# Minibinder design against a bacterial 2-iminobutanoate/2-iminopropanoate deaminase

The target was a bacterial 2-iminobutanoate/2-iminopropanoate deaminase, an enzyme that hydrolyzes reactive intermediates of amino acid metabolism.

Target sequence: MSHHRHAVTAIEAPAAIGPYSHAVRTGGLLFCSGQIPLDPSSGELVGASPGEQARQCLENLAAVCAAGGAGLADAVQVTVYLTDMGAFAEVNEVYAGFFEGDPPARVAIGVAALPKGAQVEVAAVVALPDE

The starting design was a minibinder of 93 residues: GYVEIDTDVDRLTPEERAVLEAMLSAVPAMREYVRHAREELESGAFAAHRAVRDRLKAAGPDFRYRAEIEADGSFRLLASRDGRTVAVSYHAQ

Predicted starting complex, target first:
């Protein structure tokens, strides 16, 4: 068995532009690239507020999980990047709506900038279901 | 380059055959997506990606679609429903 990592491209998420994959599955885990709040069809940044941007990020991430054979509920770790930590409460309110039951481990961190002027980016590591 | 059907055609349902035909017809747009994404030509990459997605969803809206893309520009398109998978490969050679 010489191959144990597989790149996954989610047809239902915004196109991945550049030298990266939407996700890579290996060792029973799915490692998901960070999602900024792009509309899957137009590729344009959407969301007038950090909360609206967080919603789009999480919807895009859910599409990536589905392409990998899992769901966002299977996440074991989520990282939230914000350009303004003052938006944390607003983003957290939206975030909570995507995780019912036991939520994943989480990091929330302030960063200087995100691609395309995004205010929010979300990445995840997801546990894959048994076959 | 050439296209290979990775699934036994004789065992497909009519809906799966429609999805297969859509996947085959989407190969040119998928080639453009791979090329534009690697060249970081954003508008072309998004247009090609949308063309692939719209064609596939029109043929089989309840299938889950994904792709596996290789460094040489080869790729596989996969569509899954109810534990069954329809797949085609493009070999860049």
């Amino acid at each position: 068995m010489s191959h144990h990592r597989h790149a996954v491209t989610a047809i239902e998420a915004p196109a991945a532009i550049g030298p990266y994959s939407h996700a890579v599955r290996t060792g029973g885990l799915l490692f998901c690239s960070g999602q900024i709040p792009l509309d899957p069809s137009s590729g344009e940044l959407v969301g007038a507020s950090p909360g609206e941007q967080a919603r789009q990020c999480l919807e895009n991430l859910a599409a990536v999980c589905a392409a990998g054979g899992a769901g966002l509920a299977d996440a074991v770790q989520v990282t939230v990047y914000l350009t303004d930590m003052g938006a944390f409460a607003e983003v957290n309110e939206v975030y909570a709506g995507f995780f019912e039951g036991d939520p994943p481990a989480r990091v929330a961190i302030g960063v200087a900038a995100l691609p395309k002027g995004a205010q929010v980016e979300v990445a995840a590591v997801v546990a894959l279901p048994d076959e | 380059g050439y296209v290979e059907i990775d699934t036994d055609v004789d065992r497909l349902t009519p809906e799966e055959r429609a999805v297969l035909e859509a996947m085959l017809s989407a190969v040119p747009a998928m080639r453009e997506y791979v090329r534009h994404a690697r060249e970081e030509l954003e508008s072309g990459a998004f247009a090609a990606h949308r063309a692939v997605r719209d064609r596939l969803k029109a043929a089989g809206p309840d299938f889950r679609y994904r792709a596996e893309i290789e460094a040489d520009g080869s790729f596989r398109l996969l569509a899954s429903r109810d534990g069954r998978t329809v797949a085609v490969s493009y070999h860049a050679q």

The site centered on a strand near the target's N-terminus, carrying Thr9, and the largely nonpolar loop that follows it from Ile11 to Gly18. On one side lay a loop containing Pro40 to Gly43, and on the other lay the helical residues Ala66 and Ala67. The binder met this surface mainly with its first two helices and its second strand.

All structures and outcomes here were computed, and none was measured in a laboratory. Each step was compared with the baseline, the best design up to that point.

## The helices and strand facing Thr9 to Gly18

Step 1 was H49R, in the binder's second helix. His49 had hydrogen-bonded to the backbone of target Ile11 and Ala13 and rested against Ala15. The predicted effect on binding was unfavorable. The variant could not be placed reliably on the target, so its contacts were unknown. A compact imidazole ring may suit these backbone groups better than a long, flexible arginine does.

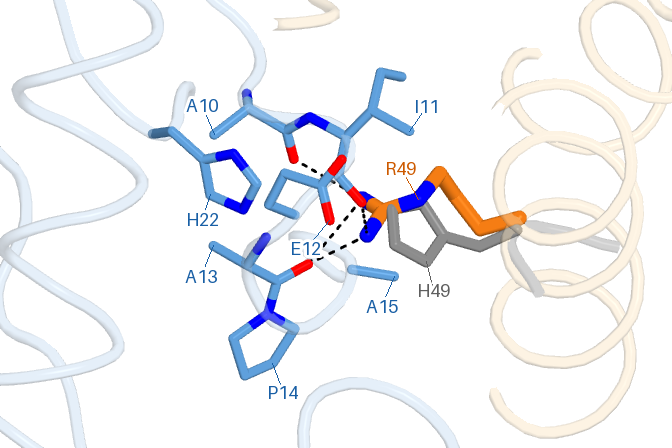
H49R near target Ile11, Ala13 and Ala15, with the old side chain in gray, the new one in orange and the target's residues in blue. Here and below, any dashes link polar atoms that lie close in one sampled model; the text counts only contacts that most of the models share.

Step 2 made I69T in the binder's second strand, where Ile69 had lain against target Thr9. In the prediction, the variant looked like a worse binder than the baseline, and no dependable binding mode emerged. Threonine keeps the branched shape of isoleucine but is smaller and polar, so it probably offered Thr9 less nonpolar cover.

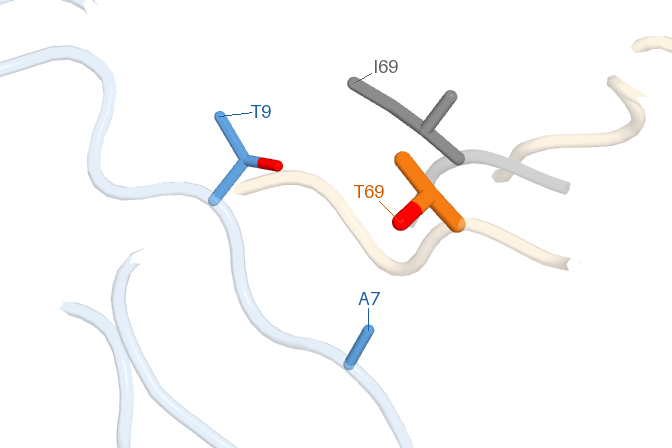
I69T beside target Ala7 and Thr9.

Step 3 introduced L56R in the second helix. Binder Leu56 had only grazed target Ile11. The variant was predicted to underperform the baseline by a wide margin, and its position on the target was uncertain. Losing so light a contact hardly explained the result. The leucine may have helped to pack the binder itself, a role poorly suited to a charged residue.

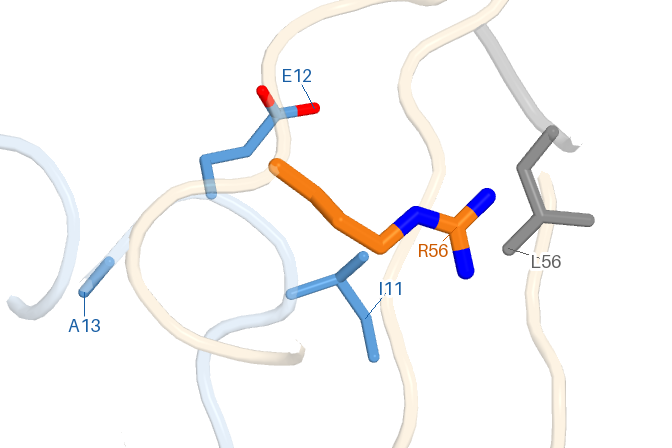
L56R near target Ile11, Glu12 and Ala13, with the variant overlaid on the earlier design's pose.

Step 4 was A37L, in the first helix, where binder Ala37 had formed a main-chain hydrogen bond with target Gly18. Predicted affinity after the mutation stood below that of the baseline, and the complex was not modelled with confidence. Leucine could in principle make the same bond, but the backbones must come close, and its bulk may have held them apart.

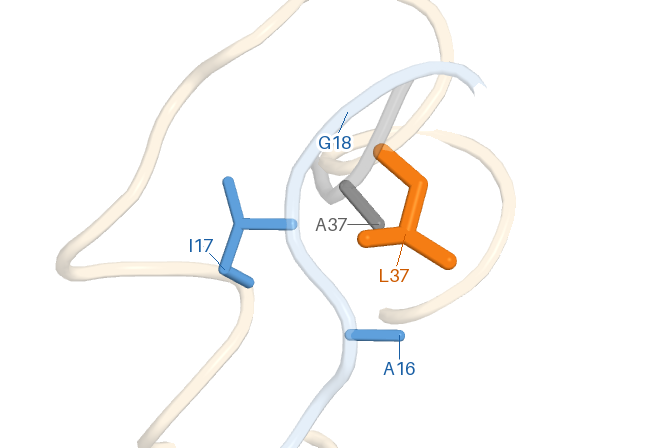
A37L near target Ala16, Ile17 and Gly18, with the variant overlaid on the earlier design's pose.

Step 5 made L56A, shortening the binder leucine at the edge of target Ile11. It seemed from the modelling that this left affinity much lower. Again there was no trustworthy pose. Alanine adds no charge and favors helices, so the likelier problem was missing nonpolar volume. Taken with the arginine result, this suggested that the leucine filled a space that mattered.

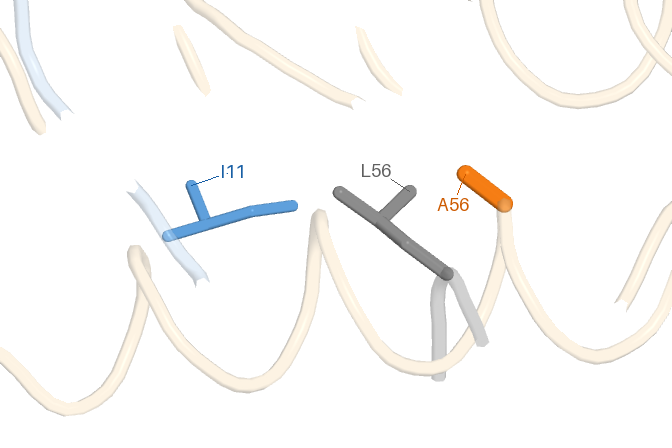
L56A beside target Ile11.

Step 6 placed Y65K in the second strand, where binder Tyr65 had packed against target Ile11. The sequence containing it was predicted to bind about as tightly as the baseline. Lys65 only brushed Ile11, but binder Leu56 now packed against that residue, and binder Arg64 gained a hydrogen bond to the backbone of target Ala67. The salt bridge from binder Lys57 to target Glu12 disappeared. These gains and losses may have roughly cancelled. The starting design remained the baseline.

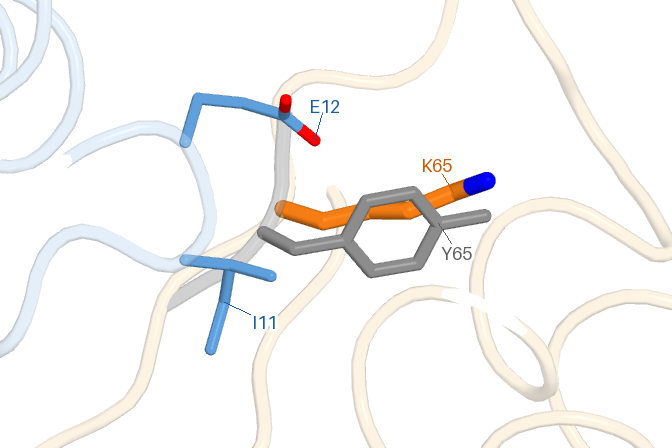
Y65K near target Ile11 and Glu12.

## Between the Pro14 and Pro40 loops

Step 7 was F46W, in the second helix. Binder Phe46 had sat against target Pro14, Ala15, Ile17 and Gly43, spanning both loops. The predicted effect was strongly favorable, and the variant became the baseline.

Trp46 kept those partners and also reached target Ser42. Elsewhere, binder Met30 came against target Ile11, while binder Arg53 lost its hydrogen bond to target Ser41. The larger indole probably filled the space between the loops more completely. Proline, alanine and glycine present shallow surfaces that a broad, flat ring can cover well.

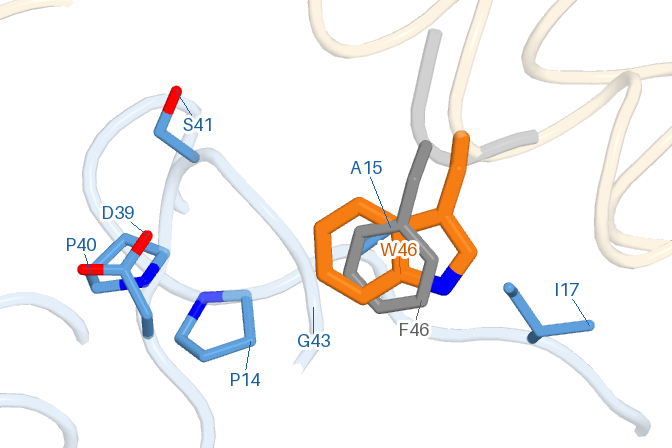
F46W among target Pro14, Ala15, Ile17, Pro40, Ser41 and Gly43.

## The Ile11 region and the binder's periphery

Step 8 added G73A to the baseline, now carrying Trp46. Gly73, in the binder's third strand, had no persistent contact with the target. The variant looked computationally like neither a better nor a worse binder, and it was not kept. Ala73 also stayed clear of the target, and the fold apparently had room for its methyl group.

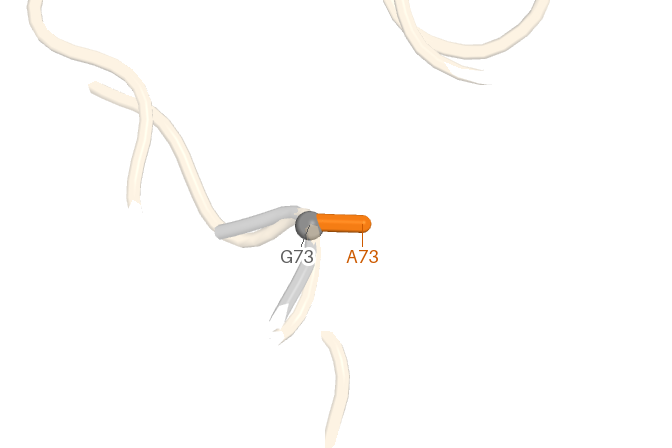
G73A, with no target residue near enough to be shown.

Step 9 made R66Y in the second strand, where binder Arg66 had leaned on target Ala67. The variant fell far short of the baseline in the prediction and had no reliable placement. A rigid ring may have been harder to accommodate than a flexible arginine in this particular sequence, though no contacts were available to confirm that.

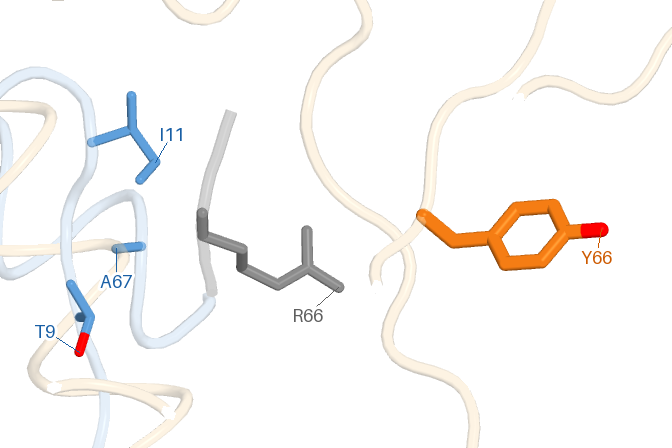
R66Y near target Thr9, Ile11 and Ala67, with the variant overlaid on the earlier design's pose.

Step 10 was L56W, enlarging the binder residue that lightly touched target Ile11. Computed affinity stood far below that of the baseline, and the binding mode was unresolved. Tryptophan supplied ample nonpolar surface but was probably too bulky. With arginine, alanine and tryptophan all faring badly, the position appeared to need a nonpolar side chain close to leucine in size and shape.

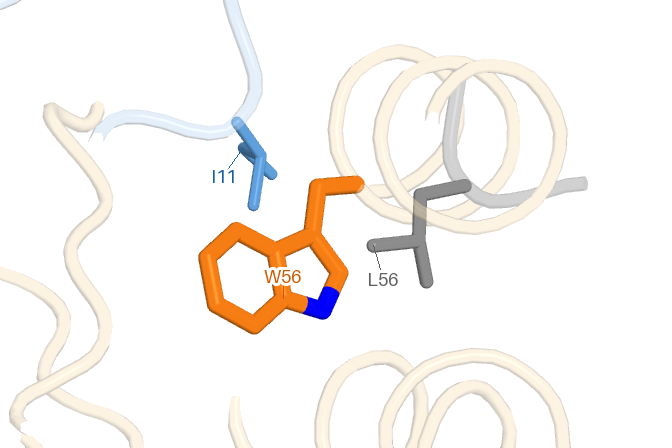
L56W beside target Ile11.

Step 11 introduced T13D in a binder loop, where Thr13 had made no lasting contact with the target. The mutation seemed to leave predicted affinity about where it was, and the baseline did not change. Asp13 did not engage the target either, so its charge presumably faced solvent.

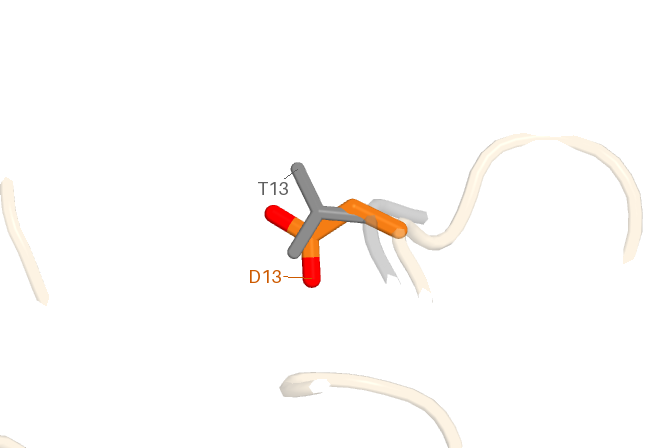
T13D, with no target residue within drawing range.

Step 12 combined H49R and R66W. Binder His49 had bonded to the backbone of target Ile11 and Ala13 and touched Ala15, while binder Arg66 had contacted target Ala67. The sequence containing the pair was predicted to bind more loosely than the baseline.

Arg49 preserved the histidine's contacts and added packing against Ile11, and Trp66 still met target Ala67. However, binder Met30 lost its contact with target Ile11, and binder Ala67 no longer packed against target Thr9. Arginine could therefore make the backbone bonds, but perhaps at some cost to the surrounding fit. The decline agreed with step 1, although it could not be assigned to either mutation alone.

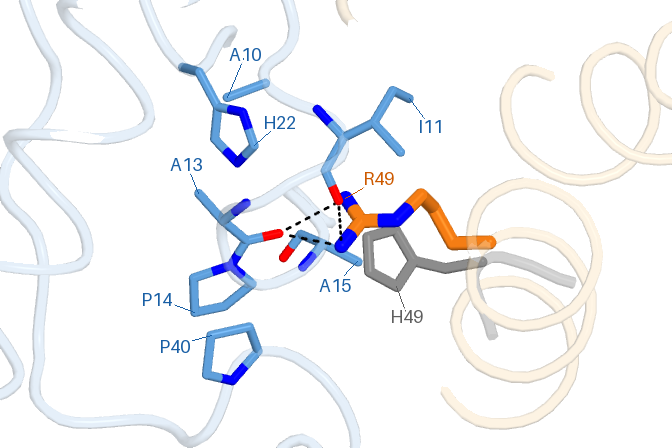
H49R, from the variant also carrying R66W, near target Ile11, Ala13, Ala15 and Pro40.

Step 13 paired V9P with R66Y. Val9, in a binder loop, had no regular target contact, and binder Arg66 had rested on target Ala67. The predicted effect of the pair was favorable, and both mutations joined Trp46 in the baseline.

Pro9 remained away from the target, and Tyr66 packed against target Ala67. Binder Tyr65 gained a main-chain hydrogen bond with target Ile11, and binder Leu77 also reached Ile11. Binder Ala67 lost its packing against target Thr9 but kept its backbone bond.

R66Y alone had fared very poorly on the same baseline, so Pro9 changed the outcome without touching the target. Proline restricts the backbone and may have helped the binder present its strand in a way that accommodated the tyrosine. V9P was not tested alone, so whether Tyr66 itself helped stayed unknown.

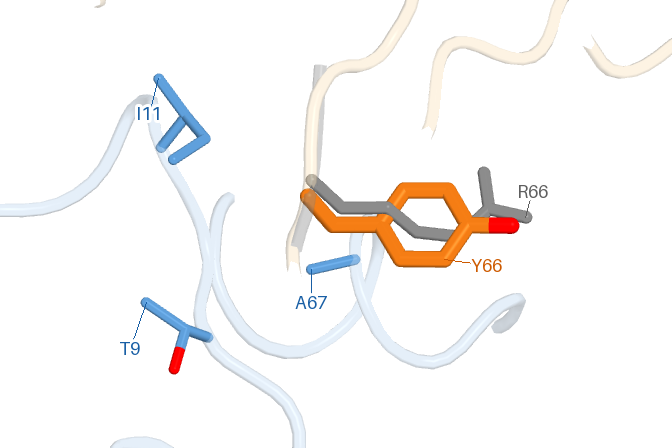
R66Y, from the variant also carrying V9P, near target Thr9, Ile11 and Ala67.

## The binder's sheet and the loop between its helices

Step 14 was L77F, in the third strand, where binder Leu77 now packed against target Ile11. The variant looked like a weaker binder than the baseline in the model. Phe77 still contacted Ile11 and binder Arg53 gained packing on target Pro40, but the salt bridge between binder Lys57 and target Glu12 was lost. The larger ring may have shifted the neighboring helix. The bridge was probably not the whole explanation, since step 6 had lost it without a net penalty.

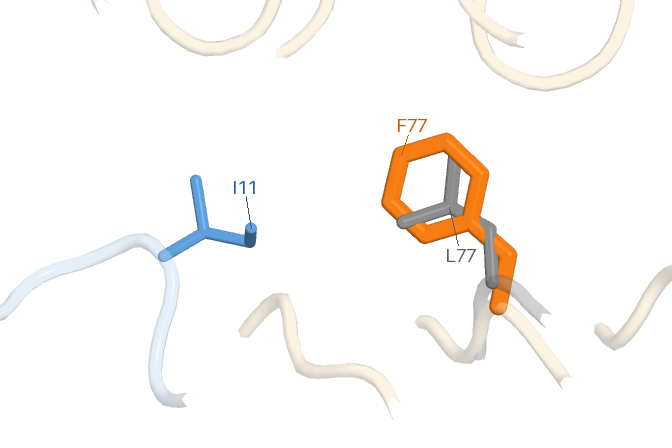
L77F beside target Ile11.

Step 15 made A67R in the second strand. Binder Ala67 had been paired with target Thr9 through a main-chain hydrogen bond. The variant was predicted to trail the baseline by a long way, and no convincing complex formed. A long, charged side chain probably did not fit where the two strands met.

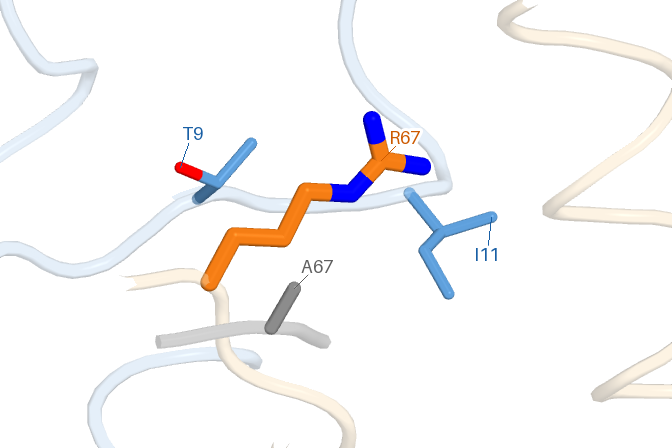
A67R near target Thr9 and Ile11.

Step 16 put A67S at the same binder position, opposite target Thr9. Modelled affinity stood far below that of the baseline, again without a dependable pose. Serine is only slightly larger than alanine, so bulk alone was unlikely to explain both results. The position may have been both tight and shielded from water, making a polar group costly to bury.

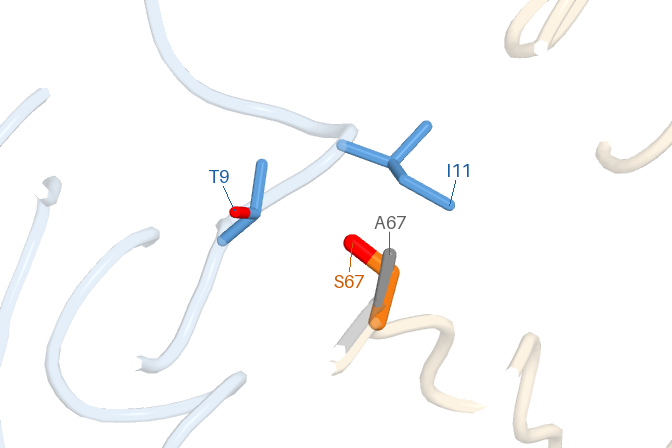
A67S near target Thr9 and Ile11.

Step 17 was L41D, in the loop between the binder's first two helices. Leu41 had not been in consistent contact with the target. It appeared that the mutation left predicted affinity higher, and it was carried forward. Asp41 made no steady contact either, but binder Trp46 now also packed against target Pro40. Aspartate often stabilizes the start of a helix, so it may have steadied the helix bearing Trp46, although the contacts did not establish this.

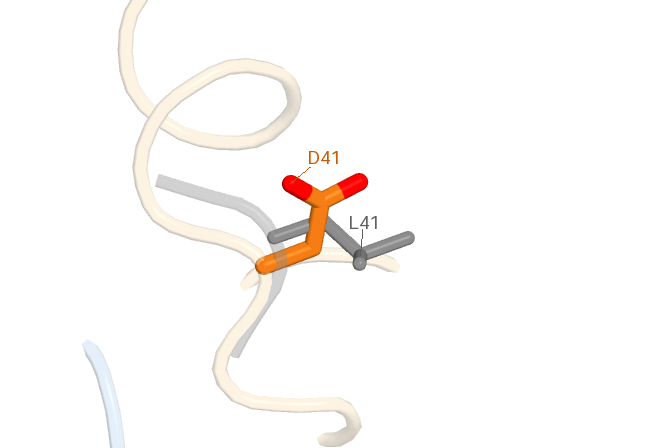
L41D, with no target residue close enough to appear.

## The resulting interface

The best design carried V9P, L41D, F46W and R66Y. It was predicted to bind far better than the starting design, and its interface was modelled with confidence.

Final sequence: GYVEIDTDPDRLTPEERAVLEAMLSAVPAMREYVRHAREEDESGAWAAHRAVRDRLKAAGPDFRYYAEIEADGSFRLLASRDGRTVAVSYHAQ

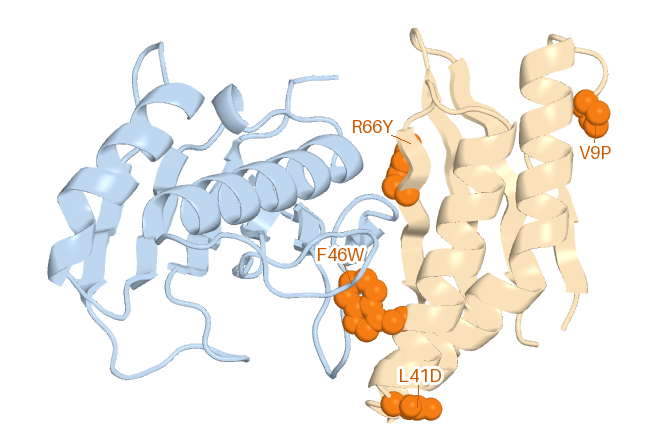
The whole final complex, with the target in pale blue, the binder in pale orange and the side chains that differ from the start as orange spheres.

## What this target wants from a binder

The predictions favored a broad aromatic side chain between the target's Pro14 and Pro40 loops, with tryptophan at binder position 46 giving the clearest gain. They also favored close approach to the target's backbone. That meant histidine at binder position 49 for Ile11 and Ala13, alanine at 37 for Gly18, and alanine at 67 for Thr9, with the nonpolar Ile69 alongside.

Target Ile11 served as a hydrophobic anchor, surrounded in the final model by binder Met30, Val52, Tyr65 and Leu77. Leucine was preferred at 77 and especially at 56, despite the slight direct contact there, while 65 tolerated lysine. Salt bridges from binder Glu42 to target Lys116 and from binder Lys57 to target Glu12 completed the interface, though neither was mutated directly.

The predictions argued against arginine at binder position 49, extra bulk at 37 or 77, polar residues at 67 or 69, and every replacement tried for Leu56. Tyrosine at 66 was favored only in the company of Pro9. Away from the target, changes at 13 and 73 were neutral, whereas Asp41 and Pro9 (alongside Tyr66) improved the predictions, plausibly by shaping the scaffold that held the contact residues.